The target is Immunity protein 51 from Actinomycetes, or possibly one domain of it. The binding site combines strands bearing acidic and aromatic side chains, part of a helical region, and surrounding loops. The binder is a nanobody, numbered sequentially along its chain rather than by an antibody scheme. All structures and binding outcomes here are computed predictions, not measurements.

Target sequence: MPFLVVERDQFVARFPASPADDLEQLEDQDFYVTLTGGPTYYATVMTLGAIDAALRRWAVTGEAAGGRYFFTTDLVITPRPGLTAMIDAIEGLVREGEIGGACQVIPDPT

Starting nanobody: QVQLVESGGGLVQPGRSLRLSCAASGYSFLATWMAWYRQAPGKQRELVASINFLGRTYYADSVKGRFTISRDNGKNTVYLQMNSLKPEDTAVYYCNVRAPQYWGQGTQVTVSS

The predicted pose of the binder on its target:
């Protein structure tokens, strides 16, 4: 599985890519965020629109008590879609020392 | 407690098909991403395919066009339709929920003539 890789001073973010994806229009994406010399975190980054779409879908499928709630321990919400906005949000979490409280530690996917 | 139970593995000849199923049990509605991984002897576990709650799918290059991941409405079940199987597809296939992280016990797929 090819992962795209984005490198920053404090971390490397990896995410699965589809050739069909317009990366600057993404409304949801999961990331594997490896801190320099540190652990790998899993982050689910979503816009409010993507969360609303999930809740509406679950109202049809019956998931989450018919879409009455949405939660996860690794959710990061961005006001704008796209890879740039998502990576900027992750970088903020890392710089502020908040990623360990917001996201799960997981094994490296590779 | 959430559990993932895989089924549908077996021994098949090259060029044949198998359909894997993964049923999630327990009281979780957090399956935003469900995935299939595989691990061949002596190799690292690799992502094969994934699907999220919005219907977005990802496939490893080695399986594109041959494998299809799908999700059954309302049943917390994910499937992997594996067509045109090759000896290289031989592995233990694991079902996965990414957040929170849960793994199944795996189902063996063996492709041999």
């Amino acid at each position: 599985m090819p992962f795209l890789v984005v490198e920053r001073d404090q971390f490397v973010a990896r995410f699965p890519a589809s050739p069909a994806d317009d990366l600057e229009q993404l409304e949801d994406q999961d990331f594997y965020v490896t801190l320099t010399g540190g652990p790998t975190y899993y982050a689910t980054v979503m816009t409010l629109g993507a969360i609303d779409a999930a809740l509406r879908r679950w109202a049809v499928t019956g998931e989450a008590a018919g879409g009455r709630y949405f939660f996860t321990t690794d959710l990061v919400i961005t006001p704008r879609p796209g890879l740039t906005a998502m990576i900027d949000a992750i970088e903020g979490l890392v710089r502020e020392g908040e990623i360990g409280g917001a996201c799960q530690v997981i094994p490296d996917p590779t | 407690q959430v559990q993932l139970v895989e089924s549908g593995g077996g021994l098949v000849q090259p060029g044949r098909s198998l359909r894997l199923s993964c049923a999630a049990s327990g009281y979780s509605f957090l399956a935003t991403w469900m995935a299939w991984y595989r691990q061949a002897p002596g190799k690292q576990r690799e992502l094969v395919a994934s699907i999220n709650f919005l219907g977005r799918t990802y496939y490893a290059d080695s399986v594109k066009g041959r494998f299809t991941i799908s999700r059954d409405n309302g049943k917390n079940t994910v499937y992997l339709q594996m067509n045109s199987l090759k000896p290289e597809d031989t592995a233990v296939y694991y079902c996965n929920v990414r957040a929170p992280q849960y793994w199944g016990q795996g189902t063996q797929v063996t492709v041999s003539s």

Each mutant is built on, and compared with, the reference: the best design up to that point.

## Mutant 1: position 31

If Ala31His is introduced into CDR1, binding is predicted to improve. Alanine makes no steady contact, whereas histidine packs against target Trp58, Tyr69 and Phe71 and hydrogen-bonds to the Phe71 backbone. A ring with polar atoms seems well suited to this aromatic patch. The mutant becomes the reference.

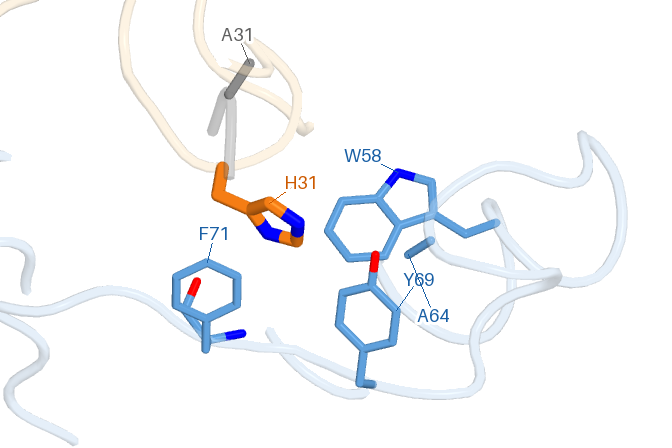
Ala31His beside target Trp58, Tyr69 and Phe71, with the old side chain gray, the new one orange and target residues blue. These views use one predicted model apiece and draw its polar contacts as dashes; the text goes by what most predictions agree on, which may be fewer bonds.

## Mutant 2: positions 54 and 99

With Leu54Ile in CDR2 and Ala99Ile in CDR3, the binder appears in the model to bind less tightly. Ile54 keeps leucine's contacts and adds target Met46 and Trp58, while position 99 still meets target Tyr42. However, binder Leu30 loses its packing on target Trp58, Glu63 and Ala64, which may outweigh the gain. Neither mutation is kept.

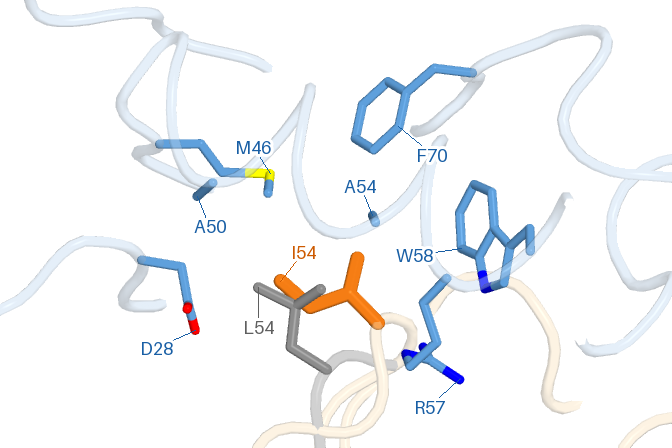
Leu54Ile with target Asp28, Met46, Ala54 and Trp58.

## Mutant 3: position 30

Leu30Ser in CDR1 makes for a much worse predicted binder. Leucine rests against target Trp58, Glu63 and Ala64, and with serine the model cannot place the nanobody reliably. Serine is probably too short to cover this surface, and Leu30 stays.

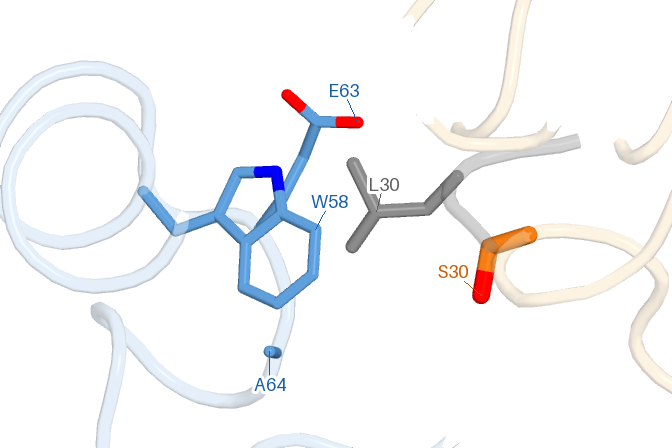
Leu30Ser with target Trp58, Glu63 and Ala64.

## Mutant 4: positions 30 and 31

The effect of Leu30Phe with His31Tyr is to reduce predicted binding. No dependable binding arrangement emerges to replace the contacts of Leu30 and His31. Two larger rings may crowd CDR1 against the target's aromatic patch, though their effects cannot be separated. Both are discarded.

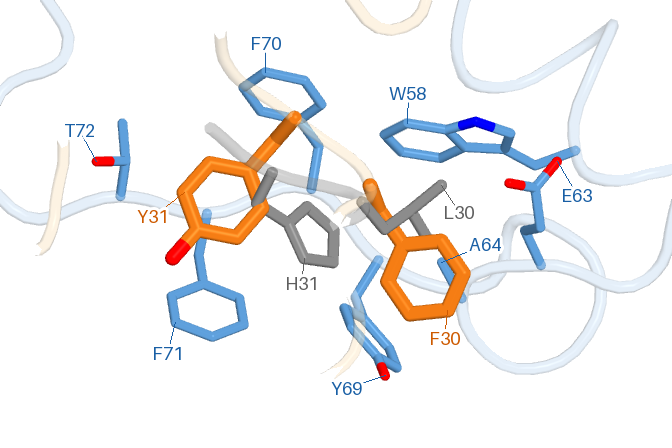
Leu30Phe and His31Tyr with target Trp58, Glu63, Tyr69 and Phe71.

## Mutant 5: position 100

If Pro100Arg is introduced into CDR3, binding is expected to improve. Proline only grazes target Gln104. Arginine hydrogen-bonds to it, packs on target Thr73 and forms a salt bridge with target Asp74, while binder Gln101 gains contacts with target Tyr32 and Pro109. A long, positive side chain apparently suits this acidic loop. This is the new reference.

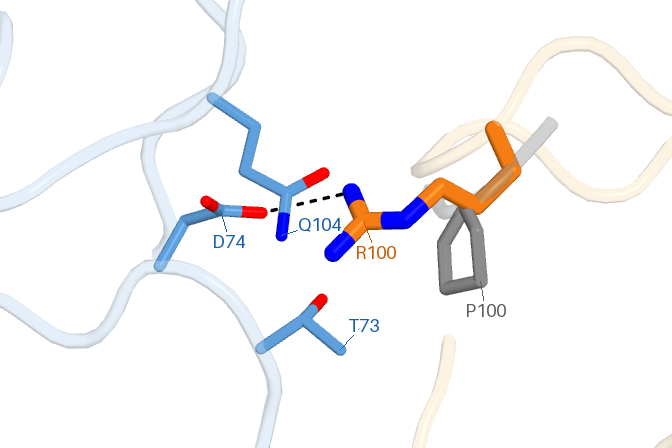
Pro100Arg with target Thr73, Asp74 and Gln104.

## Mutant 6: position 99

With Ala99Trp, the modelled binder appears to bind far less tightly. Alanine sits against target Tyr42, but tryptophan lies on target Tyr32 and Pro109 instead. The nanobody shifts, and its Arg98 loses the salt bridge to target Asp30. The indole seems too bulky for alanine's place, so Ala99 remains.

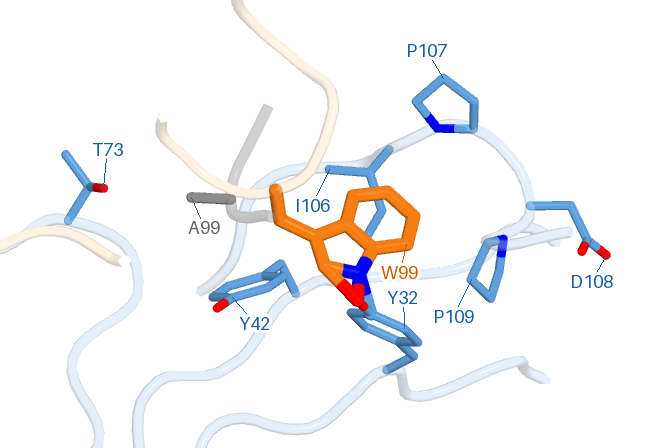
Ala99Trp with target Tyr32, Tyr42 and Pro109.

## Mutant 7: position 53

Phe53Tyr in CDR2 makes for a worse binder in the prediction. Phenylalanine nestles among target Met46, Trp58, Phe70 and Thr72. Tyrosine hydrogen-bonds to target Asp28 but gives up Phe70 and Thr72, suggesting that its hydroxyl draws the ring out of a largely hydrophobic pocket. Phe53 is retained.

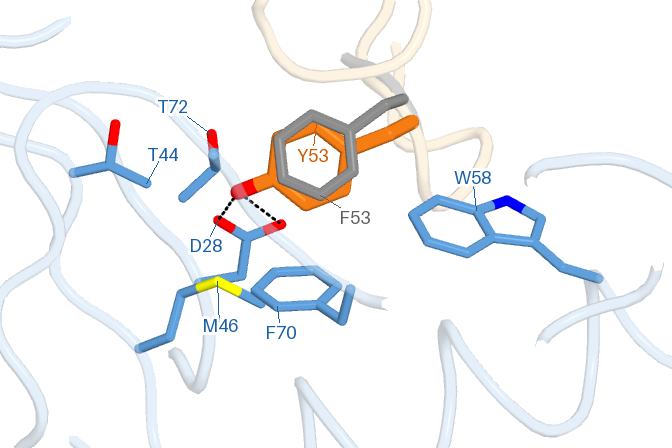
Phe53Tyr with target Asp28, Met46, Trp58, Phe70 and Thr72.

## Mutant 8: positions 53 and 58

Together, Phe53Val and Tyr58Ser in CDR2 sharply reduce predicted binding. They remove the ring from the target's Met46 pocket and the ring lying on target Pro16 and Ala17, and the complex is no longer modelled with confidence. Lost packing is the likely cause, and neither mutation is kept.

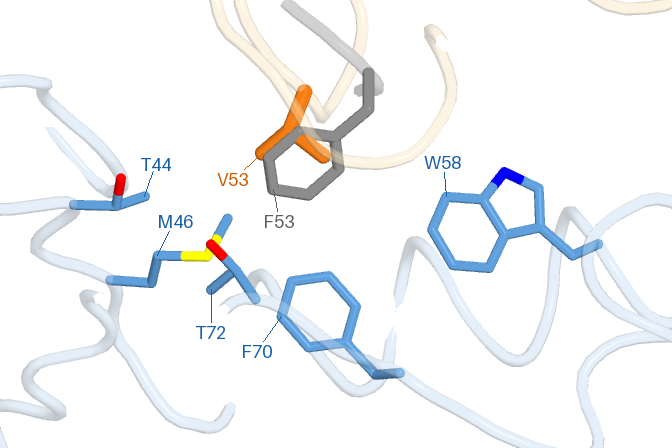
Phe53Val with target Met46, Trp58, Phe70 and Thr72.

## Mutant 9: position 58

If Tyr58Phe is introduced, predicted binding stays about the same. Phenylalanine preserves the packing on target Pro16 and Ala17 and adds target Pro2, so the tyrosine hydroxyl seems to contribute little. The reference is unchanged.

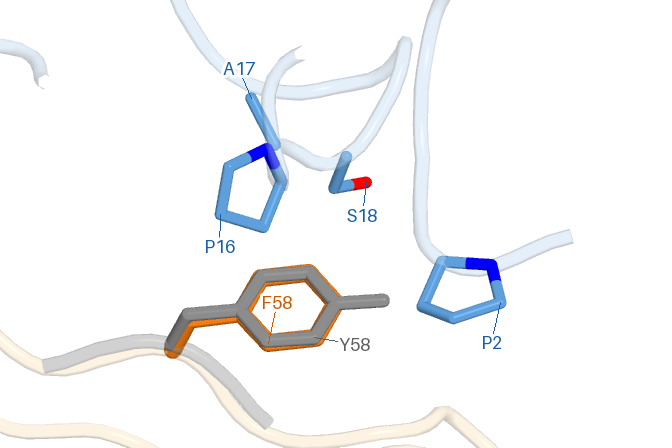
Tyr58Phe with target Pro2, Pro16 and Ala17.

## Mutant 10: positions 53 and 58

With Phe53Ile and Tyr58Asn, the binder is predicted to bind far less tightly. Ile53 reaches only target Phe70, and Asn58 trades ring packing for a hydrogen bond to the target Ser18 backbone. Binder Arg98 also switches its salt bridge from target Asp30 to Asp74. An underfilled pocket may unsettle the wider interface. The pair is dropped.

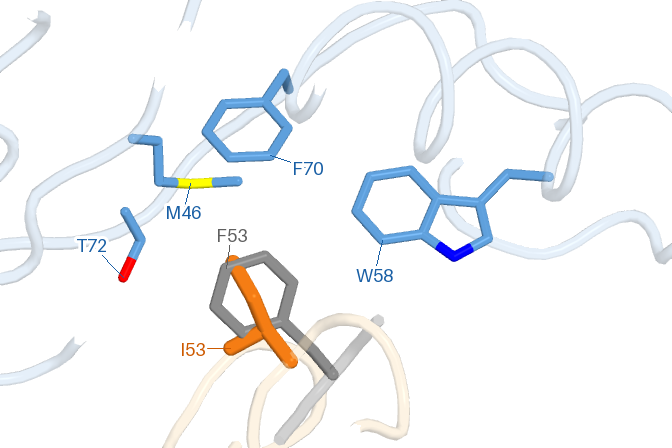
Phe53Ile with target Met46, Trp58, Phe70 and Thr72.

## Mutant 11: positions 33 and 58

Trp33Ala in CDR1 with Tyr58Asn makes for a better predicted binder. Tryptophan packs on target Asp30, which alanine only brushes. Asn58 keeps tyrosine's packing on target Pro16 and Ala17 and adds a hydrogen bond to the Pro16 backbone. Binder Ser50 gains target Pro16, and binder Arg98 hydrogen-bonds to target Tyr32. Smaller side chains may let the surfaces settle together, but neither mutation can be credited alone. Both enter the reference.

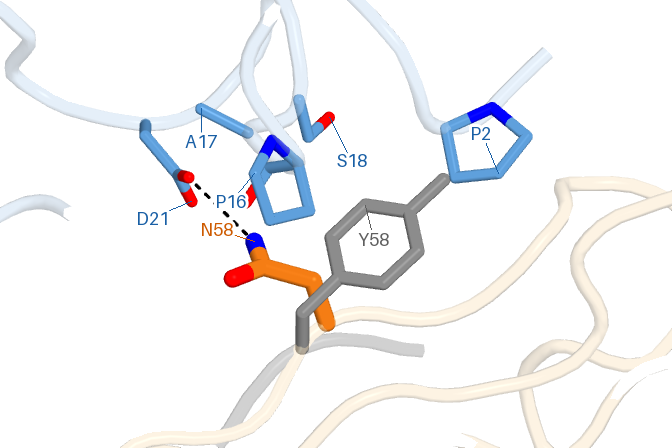
Tyr58Asn with target Pro16, Ala17 and Ser18.

## Mutant 12: positions 52 and 58

What Asn52Lys and Asn58Tyr in CDR2 do to predicted binding is reduce it. Lys52 abandons asparagine's hydrogen bond to target Asp28 for the target Pro16 backbone. Tyr58 packs more widely but loses its own bond to that backbone, and binder His31 parts from target Tyr69. The longer side chains may fit less well together. Neither is adopted.

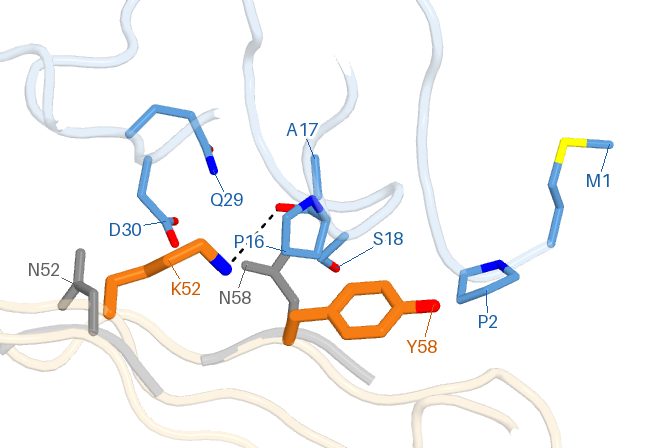
Asn52Lys and Asn58Tyr with target Pro2, Pro16, Ala17 and Ser18.

## Mutant 13: positions 98 and 99

If Arg98Val and Ala99Met are introduced into CDR3, binding is predicted to weaken greatly. The model finds no reliable placement. Valine cannot reproduce arginine's salt bridge to target Asp30 or its side-chain hydrogen bond to target Tyr32, and methionine may crowd target Tyr42. Either could be responsible, and the reference stands.

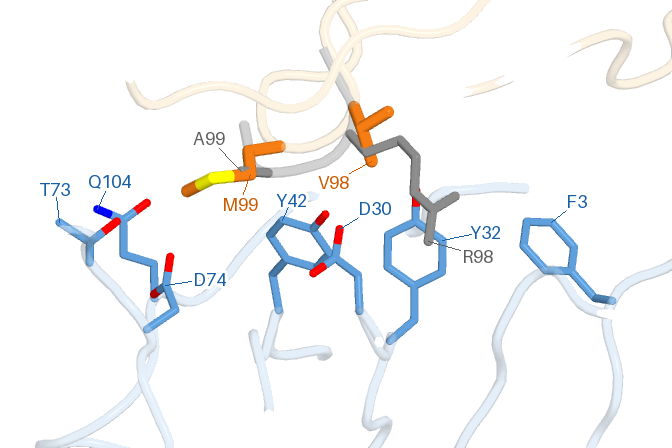
Arg98Val and Ala99Met with target Asp30, Tyr32 and Tyr42.

## Mutant 14: positions 30 and 52

With Leu30Arg and Asn52Leu, the binder appears in the model to bind more tightly. Position 30 exchanges packing on target Glu63 for a hydrogen bond to target Tyr69. Leu52 gives up the hydrogen bond to target Asp28 but packs along target Asp28, Gln29 and Asp30, and binder Leu54 gains target Met46 and Ala54. Arginine's reach, the broader packing or both may help. The pair is carried forward.

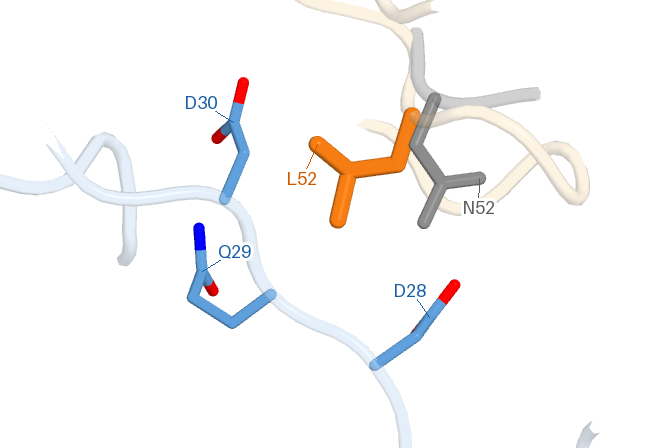
Asn52Leu with target Asp28, Gln29 and Asp30.

## Mutant 15: positions 32 and 52

Thr32Ser in CDR1 with Leu52Thr makes for essentially unchanged predicted binding. Position 32 stays marginal, grazing target Tyr42 instead of Thr72 and Thr73. Thr52 packs less widely than leucine but restores a hydrogen bond to target Asp28, while binder Arg56 loses its salt bridge there. Gains and losses seem to cancel, and the reference is retained.

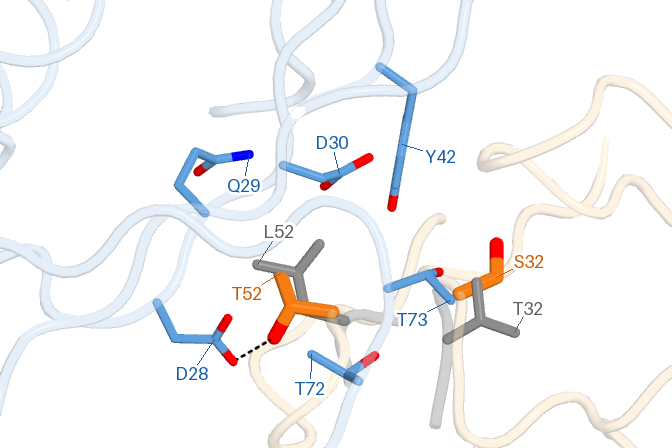
Thr32Ser and Leu52Thr with target Asp28, Tyr42, Thr72 and Thr73.

## Mutant 16: position 98

The effect of Arg98Tyr is a large reduction in predicted binding. Tyrosine keeps the packing on target Pro16 and Tyr32 and adds target Phe3 and Tyr42, but it cannot form the salt bridge to target Asp30. Extra packing apparently does not replace the charge pairing. Arg98 stays.

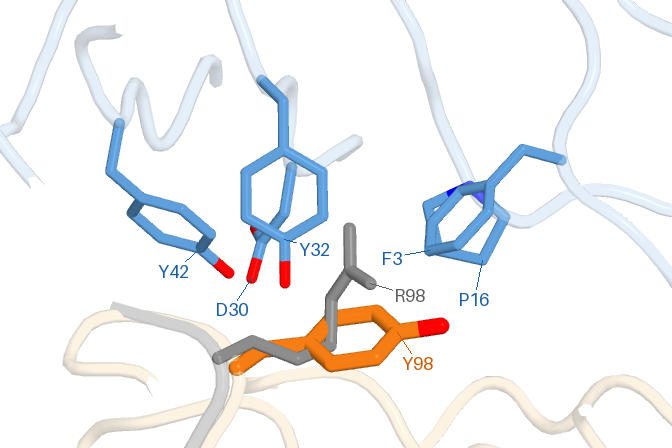
Arg98Tyr with target Phe3, Pro16, Asp30, Tyr32 and Tyr42.

## Mutant 17: positions 29, 32 and 52

If Phe29Ile in CDR1 is introduced with Thr32Ser and Leu52Thr, binding is predicted to improve. Ser32 again grazes target Tyr42, and Thr52 hydrogen-bonds to target Asp28. Only Phe29Ile distinguishes this mutant from mutant 15, yet neither residue at position 29 steadily touches the target. The effect may be indirect, through the shape of CDR1: binder Arg30 now hydrogen-bonds to the target Phe71 backbone, and binder His31 packs on and hydrogen-bonds to target Thr72. All three mutations enter the reference.

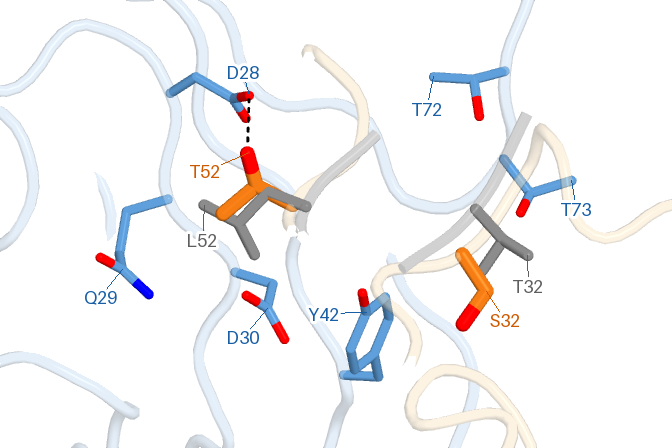
Thr32Ser and Leu52Thr with target Asp28, Gln29, Asp30 and Tyr42.

## Mutant 18: positions 58 and 100

With Asn58Tyr and Arg100Pro, the binder is expected to bind far less tightly. Tyr58 extends asparagine's contact with target Ala17 to target Pro2 and Pro16, but proline forfeits the salt bridge to target Asp74. CDR1 also loses hydrogen bonds to target Phe71 and Thr72. Mutant 5 suggests that removing Arg100 accounts for at least part of the decline. Both reversions are rejected.

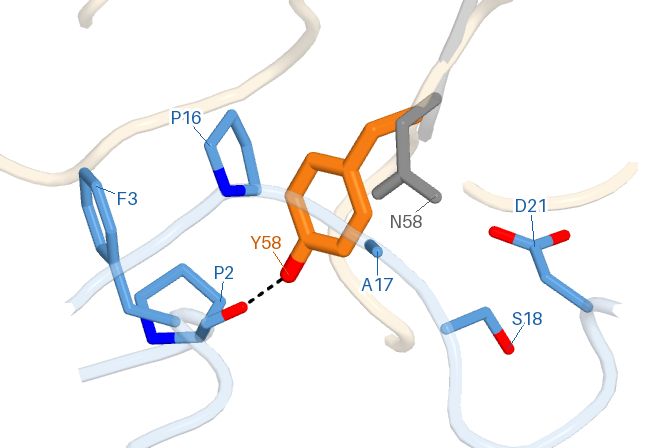
Asn58Tyr with target Pro2, Pro16 and Ala17.

## Mutant 19: positions 31 and 53

His31Phe with Phe53Ile makes for a worse predicted binder. Phe31 still packs on target Phe71 and Thr72, but its hydrogen bond to Thr72 comes from the backbone, as its ring has no polar atoms. Ile53 loses the packing on target Met46, Trp58 and Phe70, again suggesting an underfilled pocket. Neither mutation is kept.

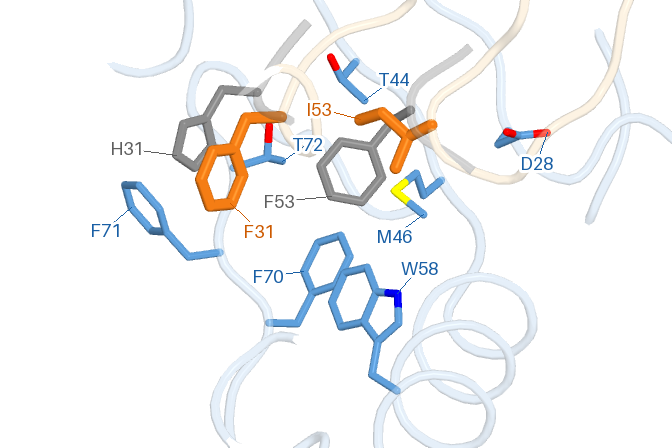
His31Phe and Phe53Ile with target Met46, Trp58, Phe70, Phe71 and Thr72.

## The final design

Mutant 17 is the best design overall, with a confidently modelled interface and far better predicted binding than the starting nanobody. It carries Phe29Ile, Leu30Arg, Ala31His, Thr32Ser, Trp33Ala, Asn52Thr, Tyr58Asn and Pro100Arg.

Final nanobody: QVQLVESGGGLVQPGRSLRLSCAASGYSIRHSAMAWYRQAPGKQRELVASITFLGRTNYADSVKGRFTISRDNGKNTVYLQMNSLKPEDTAVYYCNVRARQYWGQGTQVTVSS

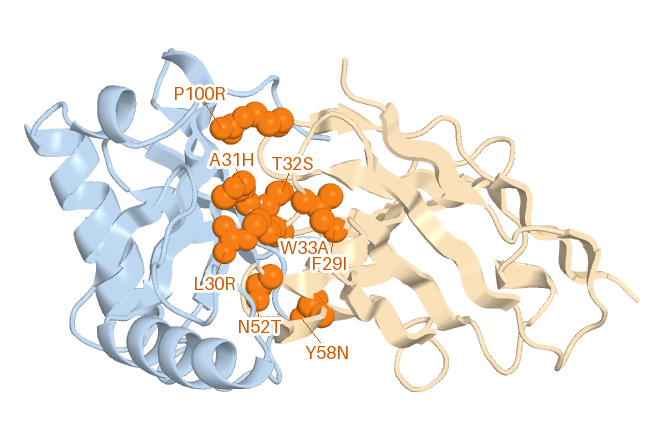
The final complex, with the target pale blue, the binder pale orange and the side chains that differ from the start as orange spheres.

## What the target wants

The predictions favor positive side chains facing the target's aspartates: binder Arg98 at Asp30 and Arg100 at Asp74, with the unmutated Arg56 at Asp21. They favor phenylalanine at binder position 53, in the pocket formed by target Met46, Trp58, Phe70 and Thr72. Beside target Phe71 and Thr72, they favor histidine at position 31 and a long side chain such as arginine at 30, apparently supported by isoleucine at 29.

Binder position 52 accepts threonine or leucine near target Asp28, and alanine at 33 with asparagine at 58 is favored as a pair. Position 99 does best as alanine against target Tyr42. The predictions argue against bulk at 99, an uncharged residue at 98, proline at 100, serine at 30, and a hydroxylated ring or smaller aliphatic side chain at 53.